Our target is a YokE-like PH domain-containing protein from Bacillaceae, possibly just one domain of it, with this sequence: MEILANLPYIIITRSIENNIQFQREEEHEITLSSQQVCTSFDSFLLDEVLDISYRFFSKDMGFLYLHTTKGMHAYAVKTSPKPFIEKFKSIK

The site is a face of beta strands with a loop alongside, where aromatic and aliphatic side chains lie among charged and polar ones.

The binder is a nanobody, which starts out as: QLQLQESGPGLVKPSETLSLTCTVSGGSVTDIFASHGWIRQPPGKGLEWIGHIGYGEGPYYNPSLENRVTISVDTSKNQFSLKLSSVTAADTAVYYCARSEIDIGRGGTVDYRGQGTLVTVSS

Co-folded model of the target and the binder:
Amino acid sequence: MEILANLPYIIITRSIENNIQFQREEEHEITLSSQQVCTSFDSFLLDEVLDISYRFFSKDMGFLYLHTTKGMHAYAVKTSPKPFIEKFKSIK
Amino acid sequence: QLQLQESGPGLVKPSETLSLTCTVSGGSVTDIFASHGWIRQPPGKGLEWIGHIGYGEGPYYNPSLENRVTISVDTSKNQFSLKLSSVTAADTAVYYCARSEIDIGRGGTVDYRGQGTLVTVSS
């Protein structure tokens, strides 16, 4: 399966120890092929992904949204998802 | 204690429009980190996604239904709704309203679903 595009995303984990909040980021990747969009935990057939959109709420953080026939799935991103979205739209 | 409650008629005649409303409490339909939508389960079958709408995004509809479906939001009542036109017996199902949130502070998503309401399409 040939990868046509990828996009890093993060999973933020918080914990509380002695009333102090700690935050961790784990880096994961969304990949696009001609047949599917895959994440670390999910895969979607290309036909199941109706659209991909994004919303930034700061210069360093935003959300990429997969609008799928299984509902909306959102991913925290720190880099522009525009190239990924453009590749997706070029093959639909 | 976010809660979703479906309301609307349980019986709809063929060719008419199925209309349901979901009332959100403990959260806002205008939350930019949330989407609101509908799923259904016909008798003896799996769950079928109908569509969803985010604040300022969408709506997005199941392609098999998209010509008959409208999802809308009433911000003044903190509600969202489903209209499914030209119903047939195949639209008989338990209908659930649903909300999907991004928890920025924890990572991941949190999903909510109402208790469901049976809508029967019968002549």
């Amino acid at each position: 399966m040939e990868i046509l595009a990828n996009l890093p995303y993060i999973i933020i984990t918080r914990s509380i120890e002695n009333n102090i909040q700690f935050q961790r980021e784990e880096e994961h990747e969304i990949t696009l092929s001609s047949q599917q969009v895959c994440t670390s935990f999910d895969s979607f057939l290309l036909d199941e992904v109706l659209d991909i959109s994004y919303r930034f709420f700061s210069k360093d953080m935003g959300f990429l949204y997969l609008h799928t026939t299984k509902g909306m799935h959102a991913y925290a991103v720190k880099t522009s998802p525009k190239p990924f979205i453009e590749k997706f739209k070029s093959i639909k | 204690q976010l809660q979703l409650q479906e309301s609307g008629p349980g019986l709809v005649k063929p060719s008419e429009t199925l209309s349901l409303t979901c009332t959100v409490s403990g959260g806002s339909v205008t939350d930019i980190f949330a989407s609101h939508g509908w799923i259904r389960q016909p008798p003896g079958k799996g769950l079928e996604w109908i569509g969803h709408i985010g604040y300022g995004e969408g709506p997005y509809y199941n392609p098999s239904l998209e010509n008959r479906v409208t999802i809308s939001v009433d911000t003044s009542k903190n509600q969202f709704s489903l209209k499914l036109s030209s119903v047939t017996a195949a639209d008989t199902a338990v209908y659930y309203c649903a909300r999907s949130e991004i928890d920025i502070g924890r990572g991941g998503t949190v999903d909510y679903r109402g208790q469901g309401t049976l809508v029967t399409v019968s002549s």

Every structure and outcome here comes from a computer prediction, and none has been measured in an experiment. Residues are numbered sequentially along each chain, without an antibody scheme. We compare each variant with the best design so far, which we call the template.

We begin with two changes, F33W in CDR1 and G105I in CDR3. The binder's F33 rests against target F57 and F63, while its G105 just grazes target I12. The variant is a better predicted binder and becomes the template. W33 lies against target R55 and F57, and I105 brushes target I12 and R14. A broad indole may suit the flat end of an arginine, though this pair cannot tell us which change helps.

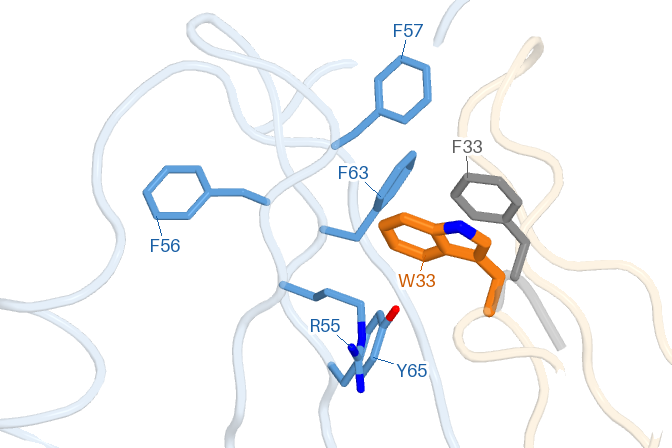
F33W, with the old side chain in gray, the new one in orange, and target R55, F56, F57, F63 and Y65 in blue. In every panel, a dashed line is a polar contact in that particular model; the text follows the consensus of the predictions, so the two can differ.

Now take W33F alone, replacing the tryptophan that meets target R55 and F57. This is a poorer predicted binder, so W33 stays. The phenylalanine touches only target F63, which suggests that the larger ring earns its place by spanning the arginine and its aromatic neighbor.

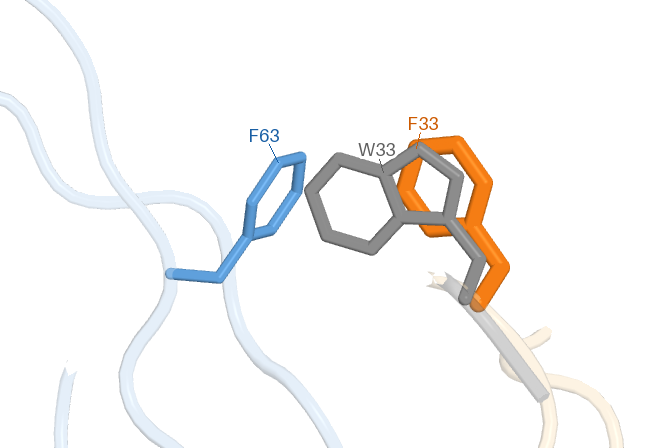
W33F beside target F63, with the old binder laid onto the new pose.

Next, W33Y comes with H52L in CDR2. W33 touches target R55 and F57, while H52 hydrogen-bonds to target H67 and nestles against H67, G71 and M72. The result is a far poorer predicted binder. It has no reliable placement on the target, leaving no contacts from which to divide the blame.

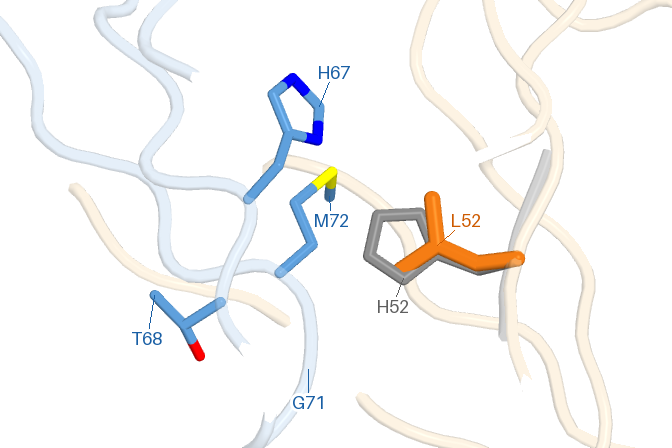
H52L near target H67, T68, G71 and M72, with the variant laid onto the template's pose.

Consider Y60F in CDR2 with I104L in CDR3. Y60 hydrogen-bonds to target D51 and leans on D51 and H67, and I104 meets target F57. Together they give a poorer predicted binder. F60 keeps the packing without the hydrogen bond, while L104 touches target I12 and pairs with its backbone. Elsewhere, W33 loses target F57 and the binder's I102 loses target Y65. The missing hydroxyl is a plausible cost, but so is the rearranged packing.

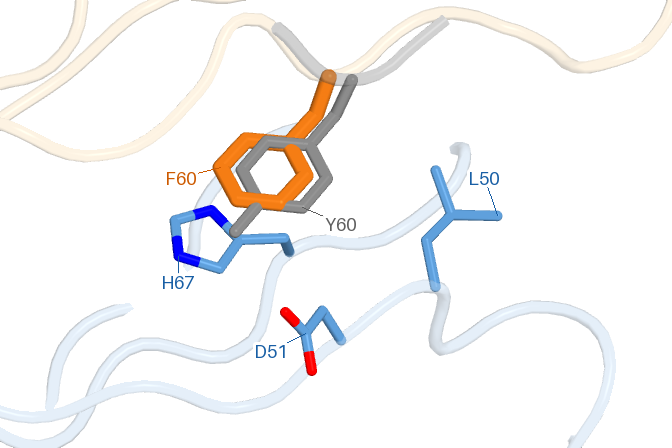
Y60F beside target L50, D51 and H67.

What about H52L by itself, replacing the histidine that sits against target H67, G71 and M72? It makes a far poorer predicted binder, with no dependable bound arrangement. This change is therefore damaging enough without W33Y. Leucine offers bulk but cannot form the side-chain hydrogen bond to target H67, which probably matters.

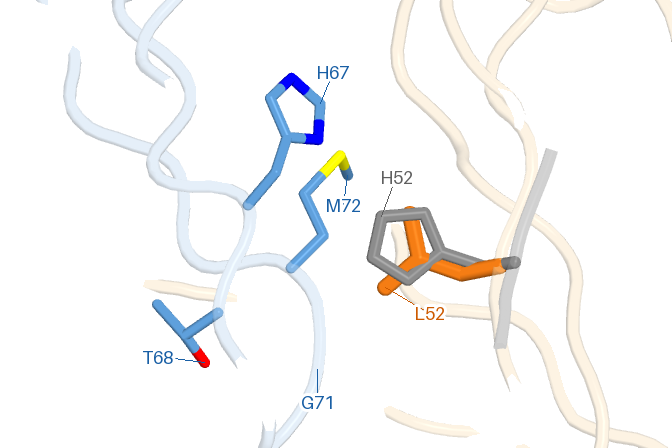
H52L among target H67, T68, G71 and M72.

Another variant combines Y60K with R106A in CDR3. Y60 engages target D51 and H67, and R106 sits near target R14, a like charge. We get a far poorer predicted binder that cannot be placed with confidence. On paper, both changes improve the charge match. Losing the tyrosine ring may outweigh that, although the two effects are not separated.

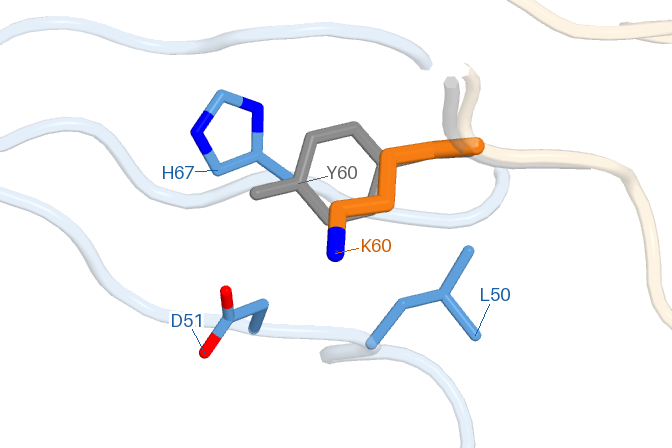
Y60K near target L50, D51 and H67, with the variant laid onto the template's pose.

Back in CDR1, I32W replaces an isoleucine that touches target R55. The variant is about as good a predicted binder as the template, which we keep. W32 reaches target R55 and F57, but W33 loses target F57. The binder's T109 also trades packing on target A74 for a hydrogen bond to its backbone. The contacts seem to be redistributed with little net gain.

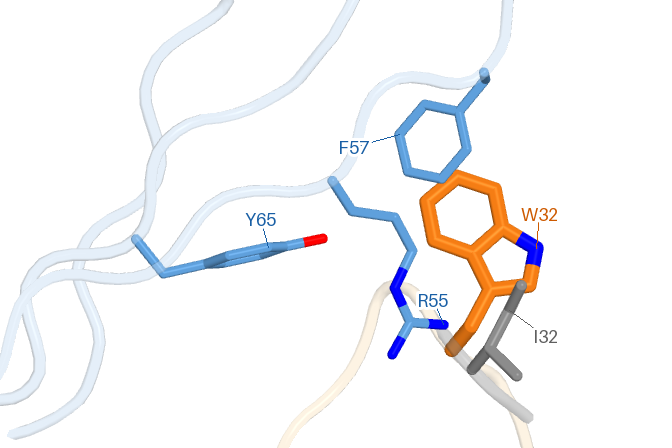
I32W beside target R55, F57 and Y65.

In CDR2, E57I replaces a glutamate that hydrogen-bonds to target S53. This yields a better predicted binder, and we carry I57 forward. The isoleucine gives up that bond and settles against target Y65. A nonpolar side chain probably suits this aromatic neighbor better than a carboxylate, which is costly to draw out of water.

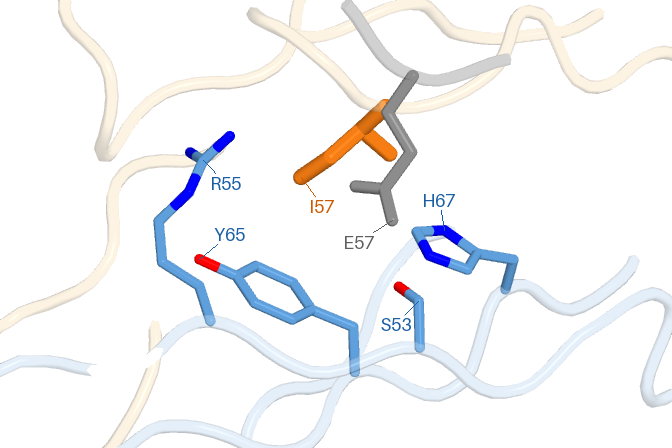
E57I among target S53, R55, Y65 and H67.

On this new template comes H52L again, where the histidine still bonds to target H67 and touches G71 and M72. Once more we have a far poorer predicted binder with no trustworthy placement. The gain from I57 apparently cannot cover for the histidine.

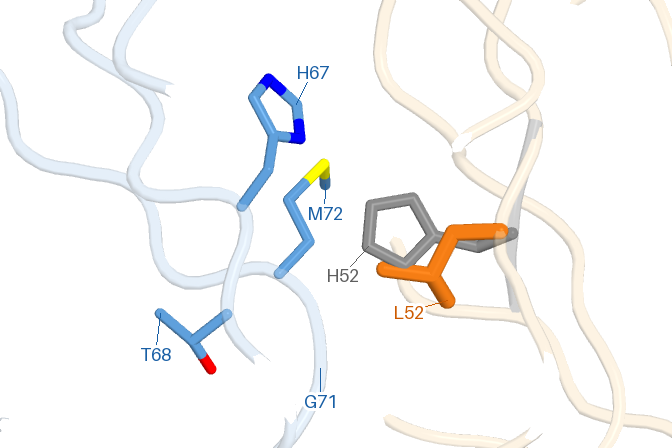
H52L near target H67, T68, G71 and M72, with the variant overlaid on the template's pose.

Now I57M is paired with Y60K. I57 touches target Y65, while Y60 covers target L50, D51 and H67 and keeps its bond to D51. The pair makes a far poorer predicted binder, and its position on the target is uncertain. Having appeared in two such variants, Y60K is the likelier cause, but we cannot judge methionine separately.

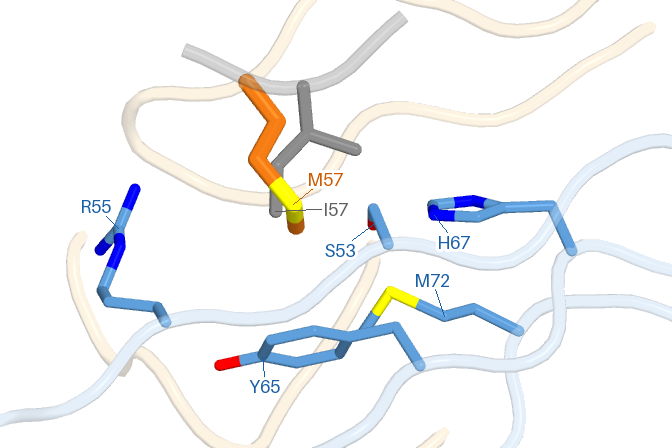
I57M among target S53, R55, Y65, H67 and M72.

Over in CDR3, I102D changes an isoleucine lying against target F63, Y65 and A74. This is a far poorer predicted binder, for which no convincing complex emerges. Aspartate probably fails because it brings a charge to a greasy patch while removing the hydrocarbon that covers it.

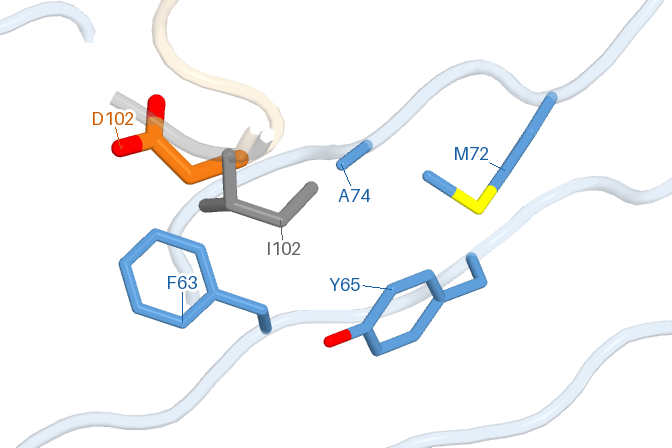
I102D near target F63, Y65, M72 and A74, with the variant laid onto the template's pose.

Then there is I57W, at the isoleucine resting on target Y65. It is neither a better nor a poorer predicted binder, so I57 remains. Tryptophan reaches target Y65, H67 and M72, while the binder's T109 loses target A74. Nonpolar contact with the tyrosine may be what counts here, and isoleucine already supplies it.

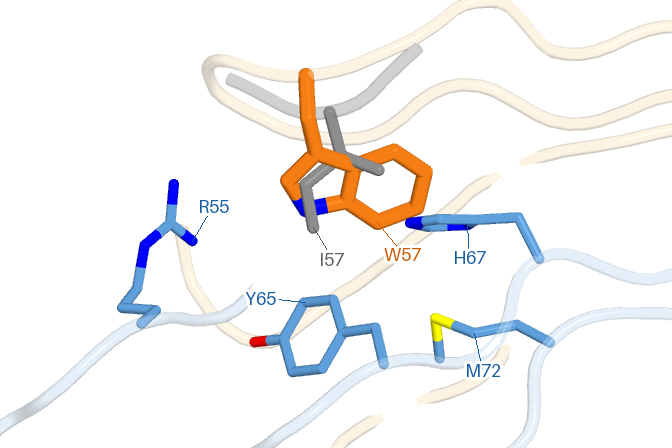
I57W beside target R55, Y65, H67 and M72.

H52Y arrives together with T109F in CDR3. The histidine bonds to target H67, and the threonine touches target A74. The outcome is a far poorer predicted binder without a reliable bound structure. Tyrosine can form hydrogen bonds but may be too long for the histidine's niche. The added bulk of F109 could also be responsible.

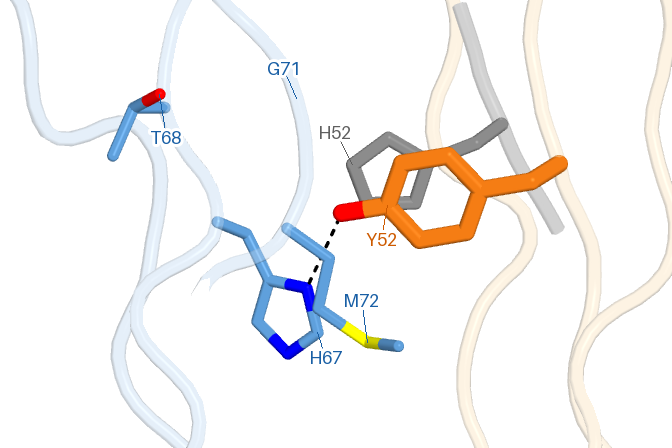
H52Y among target H67, T68, G71 and M72.

Take Y60D with I105V. Y60 lies across target L50, D51 and H67, and in this template I105 touches target R14 and makes a backbone hydrogen bond to it. The variant is a far poorer predicted binder, with no clear placement. Valine is a modest trim, whereas aspartate removes a ring and could repel target D51, so suspicion falls mainly on Y60D.

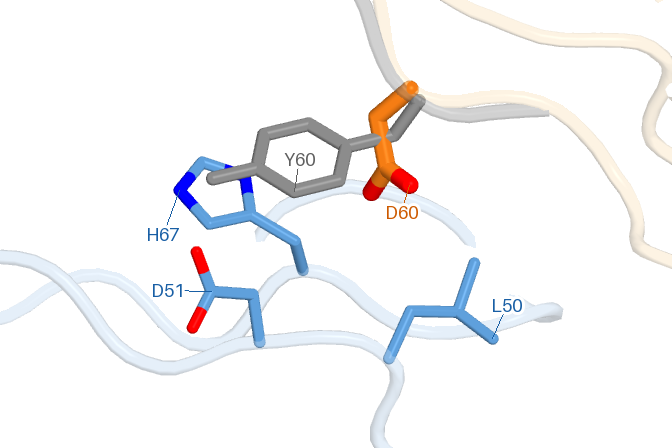
Y60D near target L50, D51 and H67, with the variant laid onto the template's pose.

Suppose we combine W33F and Y60F. Here W33 touches target R55, F57 and F63, and Y60 touches target L50, D51 and H67. We again get a far poorer predicted binder. F33 loses target R55, and F60 loses target L50 and the bond to D51. The binder's I32 gains target F57 but drops its backbone bond to R55, while binder I104 and T109 lose target F57 and A74, respectively. Two conservative changes seem to loosen much of the interface.

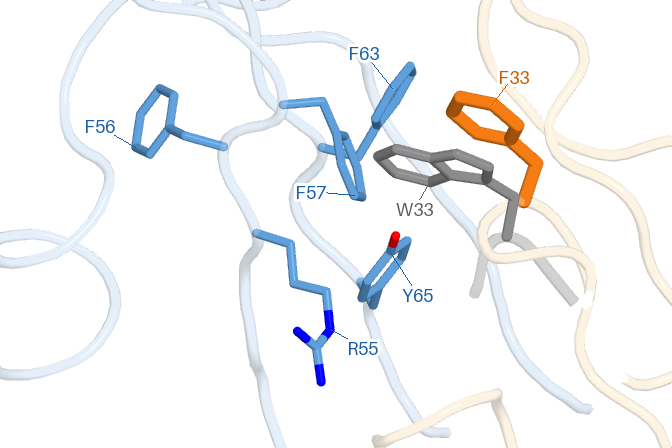
W33F among target R55, F56, F57, F63 and Y65.

Y60T changes only the tyrosine that bonds to target D51 and rests on L50 and H67. It gives a far poorer predicted binder that finds no dependable position, and this time position 60 alone is responsible. Threonine has a hydroxyl too, but probably lacks both the reach and the packing surface of tyrosine.

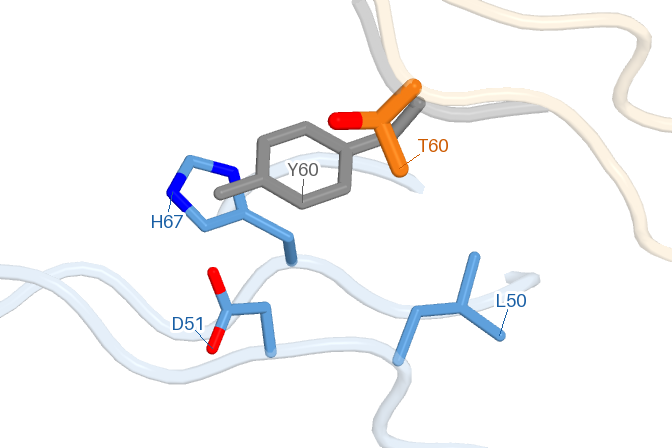
Y60T near target L50, D51 and H67, with the variant laid onto the template's pose.

In CDR1, S35F replaces a serine that touches target M72. The variant is a better predicted binder and becomes the template. F35 contacts target Y65, H67 and M72, although binder R106 loses a backbone pairing with target I12 and T109 leaves target A74. The ring likely fills space that serine leaves open, outweighing those losses.

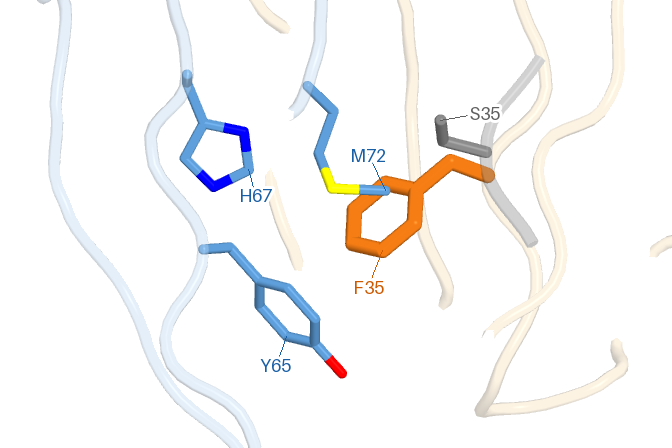
S35F beside target Y65, H67 and M72.

That gives us the best design overall, a far better predicted binder than the start, with a confidently modelled interface. It carries F33W, S35F, E57I and G105I: QLQLQESGPGLVKPSETLSLTCTVSGGSVTDIWAFHGWIRQPPGKGLEWIGHIGYGIGPYYNPSLENRVTISVDTSKNQFSLKLSSVTAADTAVYYCARSEIDIIRGGTVDYRGQGTLVTVSS

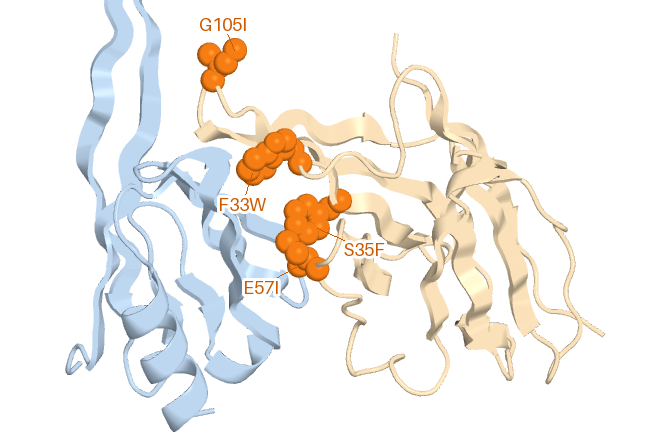
The whole final complex, with the target in pale blue, the binder in pale orange, and side chains that differ from the start as orange spheres.

So what does this target want? The predictions favor nonpolar cover for its aromatic strand face. On the binder, that means tryptophan at 33 against target R55 and F57, phenylalanine at 35 against target Y65, H67 and M72, a hydrophobic residue at 57 against target Y65, and isoleucine at 102 against target F63 and Y65.

They also favor two rings that both pack and hydrogen-bond, the binder's H52 with target H67 and its Y60 with target D51. Around these, binder I32 and Y55 make backbone hydrogen bonds to target R55, and I104 meets target F57 and F63. Framework W49 and P63, which are never varied, cover target L50 and the nearby loop. The separate value of I105 remains unsettled.

The predictions argue against leucine at binder position 52, a short or charged residue at 60, aspartate at 102, and a smaller ring at 33. Tryptophan at 32 or 57 brings no further predicted gain, so added bulk seems to pay only where the target leaves something useful to cover.